The target is an anti-sigma factor antagonist from Rhodospirillales: MDYGIEVRDLEAVVSMRGRLTFNDHSKLRSLIGEMGENARKRQVLDLSALEFVDSAGIGMLLIAREEMERAAKQFVLRGAAGQVKRVLTVAQLAKIVPIED

The starting binder is a nanobody: QVQLQESGGGLVQPGGSLRLSCAASGFTFSSYYMSWVRQAPGEGREWVSYISGKGSFKYYADSVKGRFTIARDNVKNTLYLLMDSLKSDDTAVYYCARVVGIWVGENNTLKFDVWGQGTQVTVSS

Backbone model:
């Protein structure tokens, strides 16, 4: 998994590309720390370039949500498609994390 | 006016040390990642280190890891690069740059919107 962070006027946009699996846990831990540190209260995770996510990946997104809550930040998902959208739907992630389109 | 002003470059012998400074003005310094970028003669620009807004996250290119230390003082709005164990390969113009985007992959790439004028570092006997 590769990721990008762009800090904008009202939000930080985090883009993910490739596959989100357990092998990405240290990268994602670093990303979560950077999301908590930046000056924006709104953190948008753009999943439009993410091609695959598994159950470990879903668990890591839930950790990100918990850490943003601890940092008093909004955490929203955007742009999931294909397999990623199907997995998020089956896991009922919208009940826990706001999803915007 | 957003401005970045580097200082502290000079001539130093191999194995020596040098401290670069970058004074920032015209923006909320602590809200931005900052970076040191160097350009050796006949080469493109390469980032050597970058640091998060609060300073909690510091990153180094493999070529300088363990020898260079990035730091910032958010009260004085100043970015630092402490350079130890200098080698001739470290000879370059060193720029201070404000980061507006980071891409983390096999190789990390940064996007910059403001640059300083650069300060020359020369490592020779």
């Amino acid at each position: 998994m590769d990721y990008g962070i762009e800090v904008r006027d009202l939000e930080a946009v985090v883009s993910m590309r490739g596959r989100l699996t357990f092998n990405d846990h240290s990268k994602l831990r670093s990303l979560i720390g950077e999301m908590g540190e930046n000056a924006r209260k709104r953190q948008v995770l753009d999943l439009s370039a993410l091609e695959f996510v598994d159950s470990a990946g879903i668990g890591m997104l839930l950790i990100a949500r918990e850490e943003m809550e601890r940092a008093a930040k909004q955490f929203v998902l955007r742009g999931a498609a294909g397999q990623v959208k199907r997995v998020l739907t089956v896991a009922q992630l919208a009940k826990i994390v706001p999803i915007e389109d | 006016q957003v401005q970045l002003q580097e200082s502290g470059g000079g001539l130093v012998q191999p194995g020596g040390s040098l401290r670069l400074s970058c004074a920032a003005s015209g923006f909320t310094f602590s809200s931005y990642y900052m970076s040191w970028v160097r350009q050796a003669p006949g080469e493109g620009r390469e980032w050597v280190s970058y640091i998060s807004g609060k300073g909690s996250f510091k990153y180094y290119a493999d070529s300088v890891k363990g020898r260079f230390t990035i730091a910032r003082d958010n009260v004085k709005n100043t970015l630092y690069l402490l350079m130890d164990s200098l080698k001739s390969d470290d000879t370059a113009v060193y720029y201070c740059a404000r980061v507006v985007g980071i891409w983390v992959g096999e190789n990390n790439t940064l996007k910059f919107d403001v640059w300083g004028q650069g300060t020359q570092v020369t490592v020779s006997s």

Numbering runs sequentially along each chain, not by an antibody scheme, and residues belong to the binder unless marked as the target's. Everything said here about binding comes from computed structures, not measurements.

The site has two parts. On a target helix, CDR1 and CDR2 meet two glutamates: Tyr33 and Tyr59 hydrogen-bond to target Glu34, and Ser52 and Ser56 to target Glu37. Along a target strand, CDR3 residues Ile102 and Val104 pair backbones with target Ile5 and Tyr3, Trp103 lies against the surface, and Lys111 forms a salt bridge with target Glu6. Each mutant is compared with the parent sequence, the best design so far.

For p.Ser52Leu/p.Gly55Tyr/p.Val104Gln, the predicted effect is negative. Gln104 adds hydrogen bonds to target Tyr3 and Glu34, but leucine cannot replace the serine hydroxyl's bond to target Glu37, and Ser56 loses its side-chain bond there too. Depriving that carboxylate of partners may outweigh the gains.

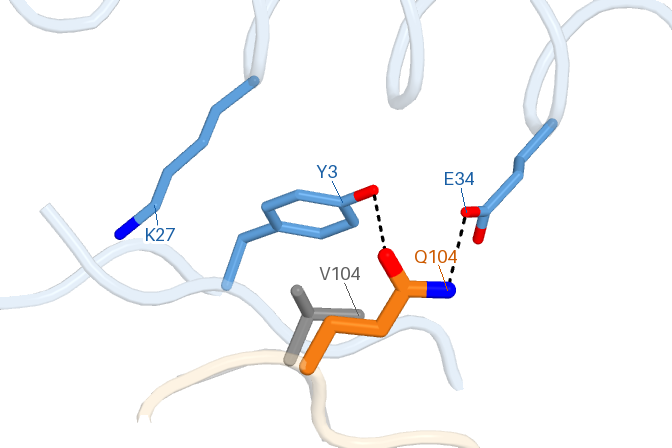
The p.Val104Gln mutation is shown with target Tyr3 and Glu34, with the old side chain gray, the new orange and the target residues blue. Dashes in these pictures mark polar contacts in a single prediction; the description keeps to bonds found in a majority of the models.

With p.Gly53Glu/p.Phe57Tyr/p.Phe112Tyr, computed binding goes up sharply. Where glycine only grazed the target, Glu53 rests against target Asn38, bonds to the backbone of target Ala39 and forms a salt bridge with target Arg40. Tyr57 keeps the helix packing, and Tyr112 makes no lasting contact. Glu53 is the likeliest contributor, though it is not tested alone. All three mutations carry forward.

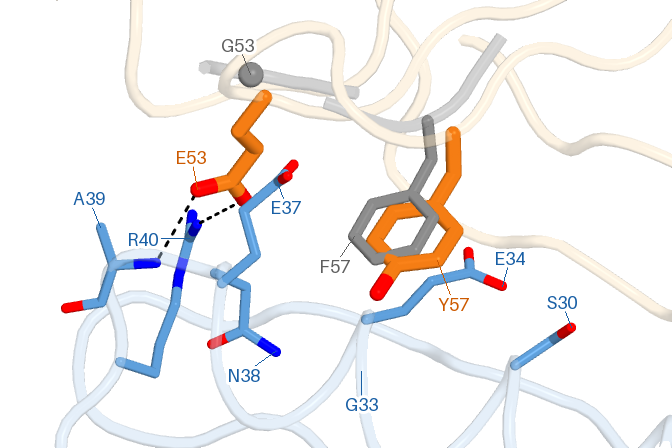
Target Gly33, Glu34, Glu37 and Arg40 are drawn around p.Gly53Glu/p.Phe57Tyr.

The mutant p.Ser30Gly/p.Lys111Arg has a positive predicted effect. Lys111 no longer holds target Glu6 steadily in the parent sequence, and arginine restores the salt bridge, perhaps through its broader charged group. Position 30 has no stable contact before or after. Both mutations are kept.

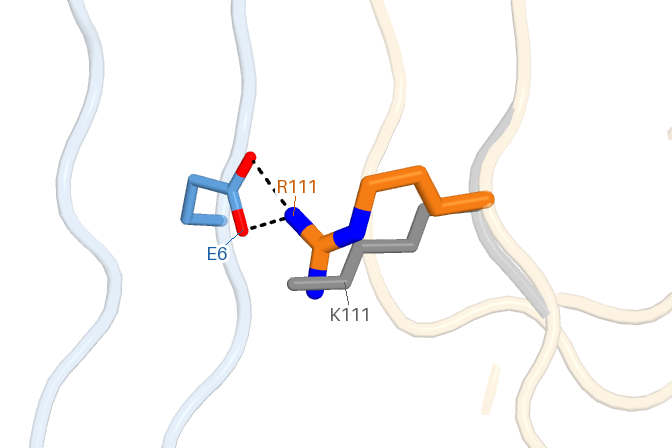
The p.Lys111Arg mutation appears beside target Glu6.

Computed binding holds about level with p.Gly101Tyr/p.Arg111Phe. Tyr101 covers target Gly4, Ile5 and Glu6, where glycine made little contact, but the salt bridge disappears, as does a backbone bond between Val100 and target Val7. Gains and losses may cancel, and the parent sequence stays.

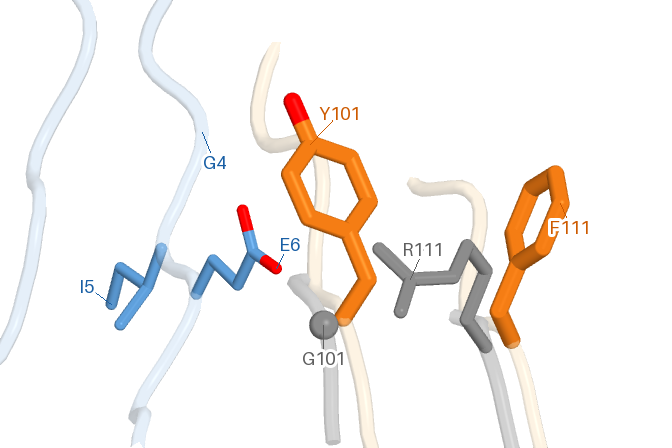
Target Gly4, Ile5 and Glu6 accompany p.Gly101Tyr/p.Arg111Phe.

The predicted effect of p.Tyr32Phe/p.Arg111Lys is roughly neutral, and neither mutation is kept. Either ring at position 32 only brushes target Arg40. Lysine maintains the bridge to target Glu6 this time, so arginine is not uniquely suited to it.

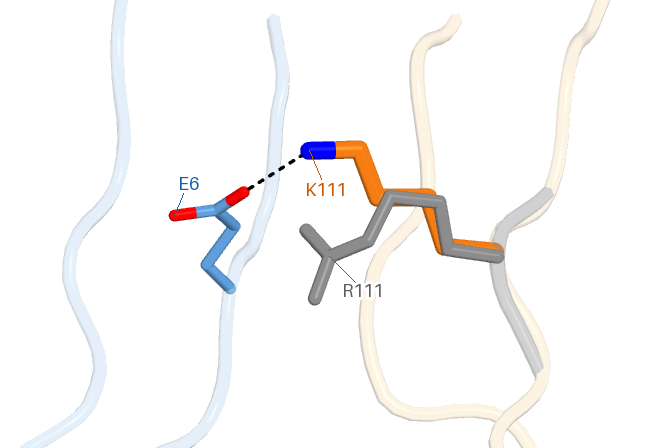
The p.Arg111Lys mutation is drawn with target Glu6.

With p.Tyr32Lys/p.Val104Leu, computed binding goes down steeply. Leu104 preserves valine's contacts with target Tyr3, while Lys32 loses the faint contact with target Arg40, possibly through charge repulsion. Tyr33's packing on target Glu34 and Val100's backbone bond also lapse, but the contacts do not clearly explain so large a drop.

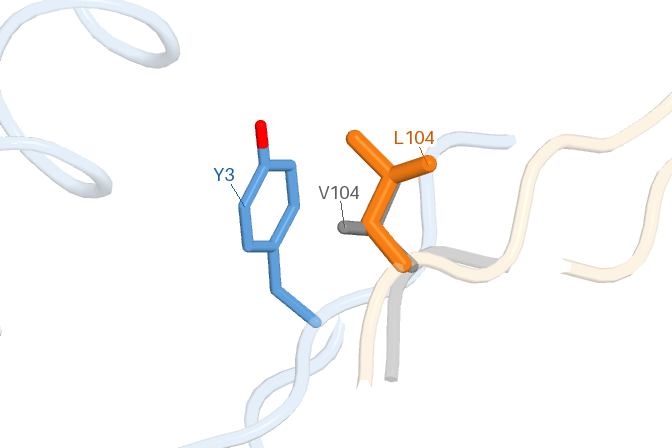
Target Tyr3 is shown next to p.Val104Leu.

For p.Gly105Tyr/p.Arg111Tyr, the predicted effect is strongly negative. Tyr105 presses on target Asp2, which glycine hardly reached, and Trp103 loses that residue while gaining target Ser15. Tyr111 gives up the salt bridge. Since that loss was tolerated earlier, crowding at position 105 is a plausible cause.

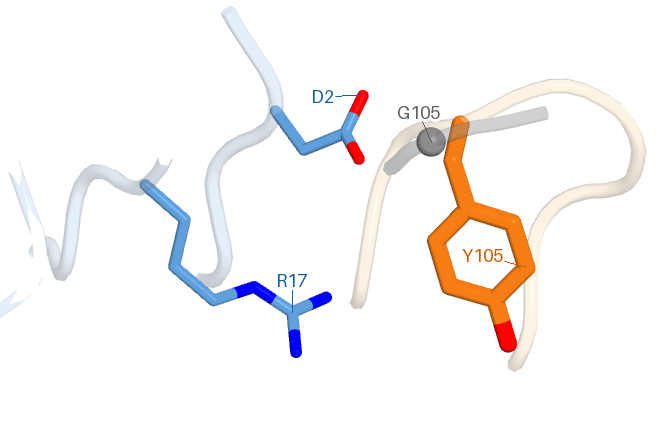
The p.Gly105Tyr mutation appears with target Asp2 and Arg17.

The mutant p.Lys54Asn/p.Gly105Tyr sends computed binding far down. Asn54 retains lysine's contacts with target Glu37, but Ser56 loses both its bonds there, and Tyr105 again lies against target Asp2. Two large drops now share Tyr105, which suggests, without proving, that glycine fits better.

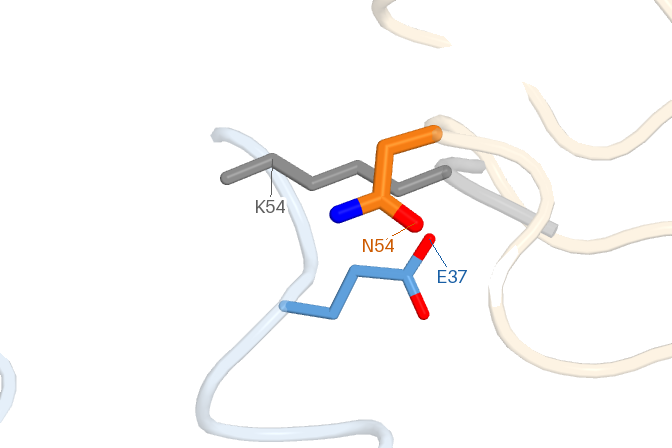
Target Glu37 is drawn beside p.Lys54Asn.

With p.Glu53Phe/p.Ser56Glu/p.Arg111His, the predicted effect is heavily negative. Phe53 packs broadly but forfeits the bonds to target Ala39 and Arg40, and His111 does not hold target Glu6. Glu56 replaces a hydroxyl donor with a negative charge beside target Glu37. Lost charge pairs and new repulsion probably add up.

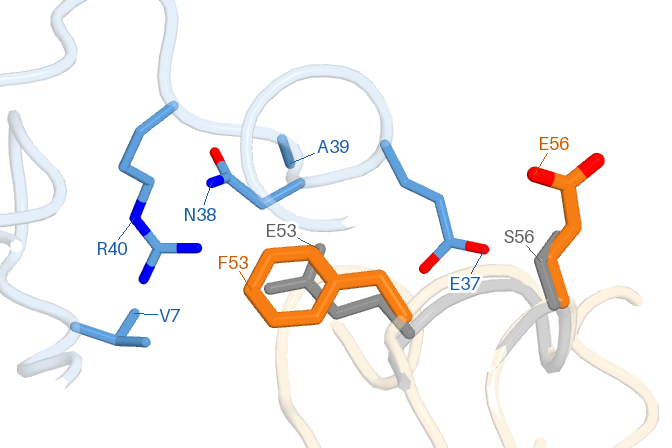
Target Val7 and Glu37 through Arg40 are shown with p.Glu53Phe/p.Ser56Glu.

Computed binding goes down for p.Lys54His/p.Tyr59Phe/p.Val100Lys. His54 keeps the contacts with target Glu37, and Lys100 adds a bond to the backbone of target Val7. Phe59, lacking a hydroxyl, loses the hydrogen bond and most contact with target Glu34, which seems the likeliest cost.

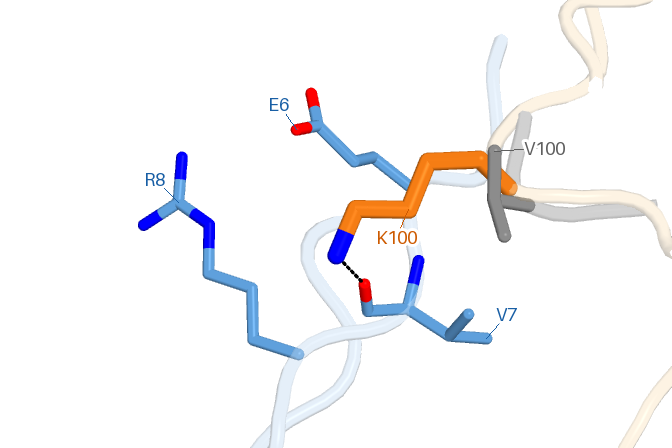
The p.Val100Lys mutation is shown along target Glu6, Val7 and Arg8.

For p.Ser52Asn/p.Asn108Ile, computed binding goes up. The Asn52 amide bonds to target Glu37 as the serine did, and position 108 has no stable contact either way. Residues 53, 54 and 56 actually lose backbone bonds to target Glu37, so the contacts leave the gain unexplained. Both mutations join the parent sequence.

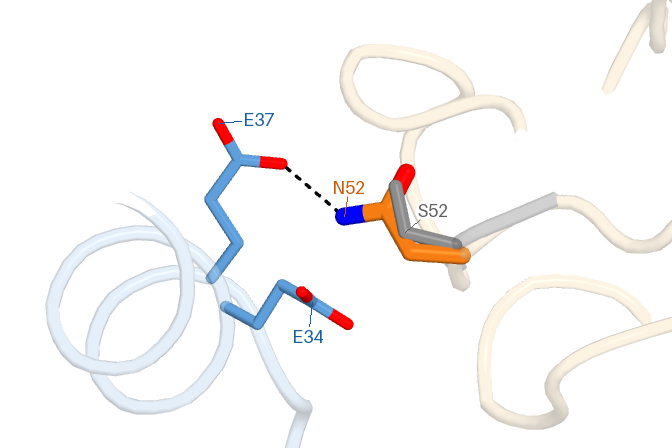
Target Glu34 and Glu37 accompany p.Ser52Asn.

The predicted effect of p.Tyr33Phe/p.Ser56Ile is strongly negative. The mutations remove hydroxyls that bonded to target Glu34 and Glu37, respectively, and neither new side chain stays in contact. Asn52 also loses its bond. A new salt bridge from Lys54 to target Glu37 apparently cannot compensate.

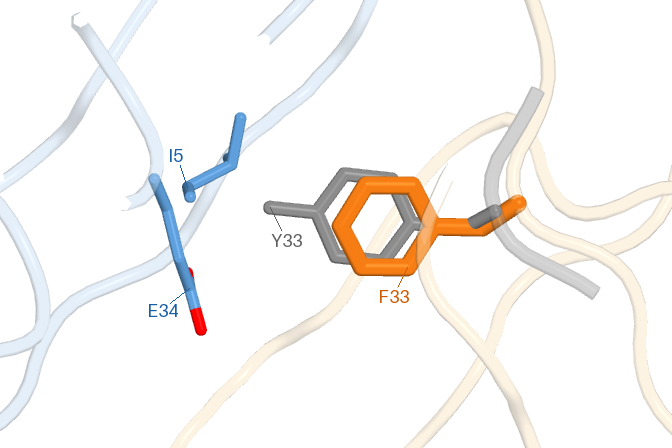
The p.Tyr33Phe mutation appears with target Ile5 and Glu34.

With p.Ser31Tyr/p.Gly101Asn/p.Trp103Phe, computed binding is essentially unchanged. Tyr31 adds packing on target Ala39, and Asn101 remains marginal. Phe103 loses target Gly4 but still covers target Asp2, Tyr3 and Arg17, so a smaller hydrophobic ring may suffice. The Val100 backbone bond and Arg111 bridge lapse, and the parent sequence is retained.

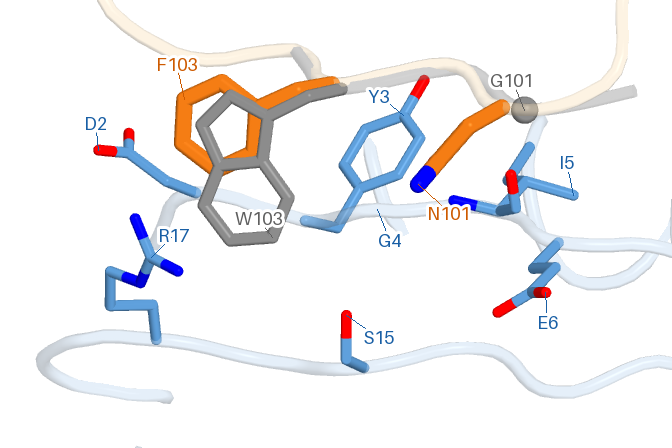
Target Asp2 through Glu6, Ser15 and Arg17 are drawn around p.Gly101Asn/p.Trp103Phe.

Computed binding goes down greatly with p.Tyr57Ile/p.Trp103His. Tyr57 spanned target Ser30, Gly33, Glu34 and Glu37, whereas isoleucine reaches only the glutamates. His103 keeps only target Asp2, and Tyr33 and Asn52 lose their hydrogen bonds. Both parts of the site lose coverage, so either mutation could be responsible.

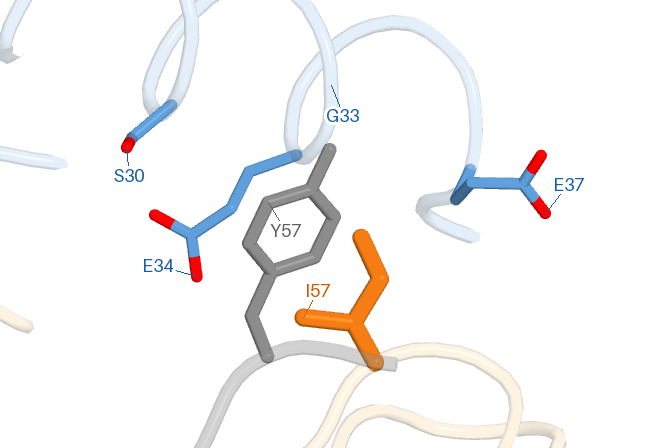
The p.Tyr57Ile mutation is shown against target Ser30, Gly33, Glu34 and Glu37.

The mutant p.Glu53Leu/p.Tyr57Thr/p.Val100Thr has a large negative predicted effect. Leu53 touches target Glu37 and Asn38 but cannot make glutamate's polar bonds, and Thr57 scarcely reaches the helix. Ser31 and Tyr59 lose hydrogen bonds as well. Thr100 preserves the backbone pairing, which points to the CDR2 mutations as the probable cause.

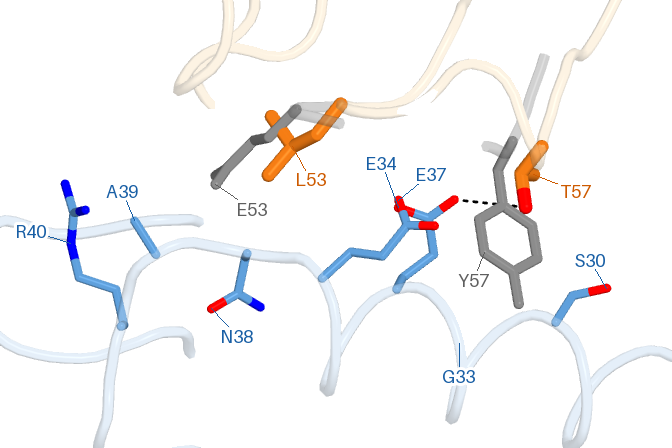
Target Gly33, Glu34 and Glu37 through Arg40 appear with p.Glu53Leu/p.Tyr57Thr.

For p.Ser31Asn/p.Tyr57Ser, the predicted effect is negative. Asn31 keeps the backbone bond to target Arg40 and adds contact with target Ala39, but Ser57 leaves the helix, and Asn52, Lys54 and Tyr59 each lose a contact there. A broad ring over target Gly33, which has no side chain, may help seat the whole loop.

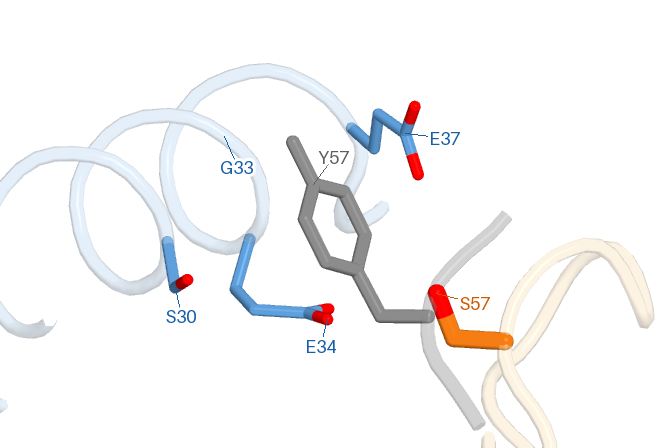
Target Ser30, Gly33, Glu34 and Glu37 are drawn with p.Tyr57Ser.

The best design carries p.Ser30Gly/p.Ser52Asn/p.Gly53Glu/p.Phe57Tyr/p.Asn108Ile/p.Lys111Arg/p.Phe112Tyr. Its interface is confidently predicted, and its computed binding is far above that of the start: QVQLQESGGGLVQPGGSLRLSCAASGFTFGSYYMSWVRQAPGEGREWVSYINEKGSYKYYADSVKGRFTIARDNVKNTLYLLMDSLKSDDTAVYYCARVVGIWVGENITLRYDVWGQGTQVTVSS

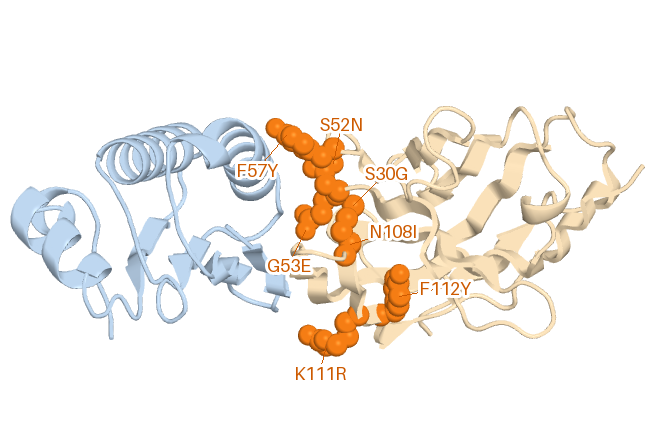
The whole complex shows the target in pale blue and the binder in pale orange, with side chains that differ from the start as orange spheres.

Against this target, the predictions favor hydrogen-bond donors around the acidic helix: tyrosines at 33 and 59 for target Glu34, and Asn52 and Ser56 for target Glu37. They also favor an aromatic ring at 57 across the helix and glutamate at 53 facing target Arg40.

Along the strand, they favor backbone pairing through positions 102 and 104, with tryptophan or perhaps phenylalanine at 103. The backbone bond at 100 and an arginine or lysine at 111 add contacts that appear more dispensable.

The predictions disfavor hydrophobic replacements for the polar contacts in CDR1 and CDR2, an acid at 56, nonaromatic residues at 57, histidine at 103, and larger side chains at 104 or 105. Because every mutant combines mutations, each of these preferences remains an inference.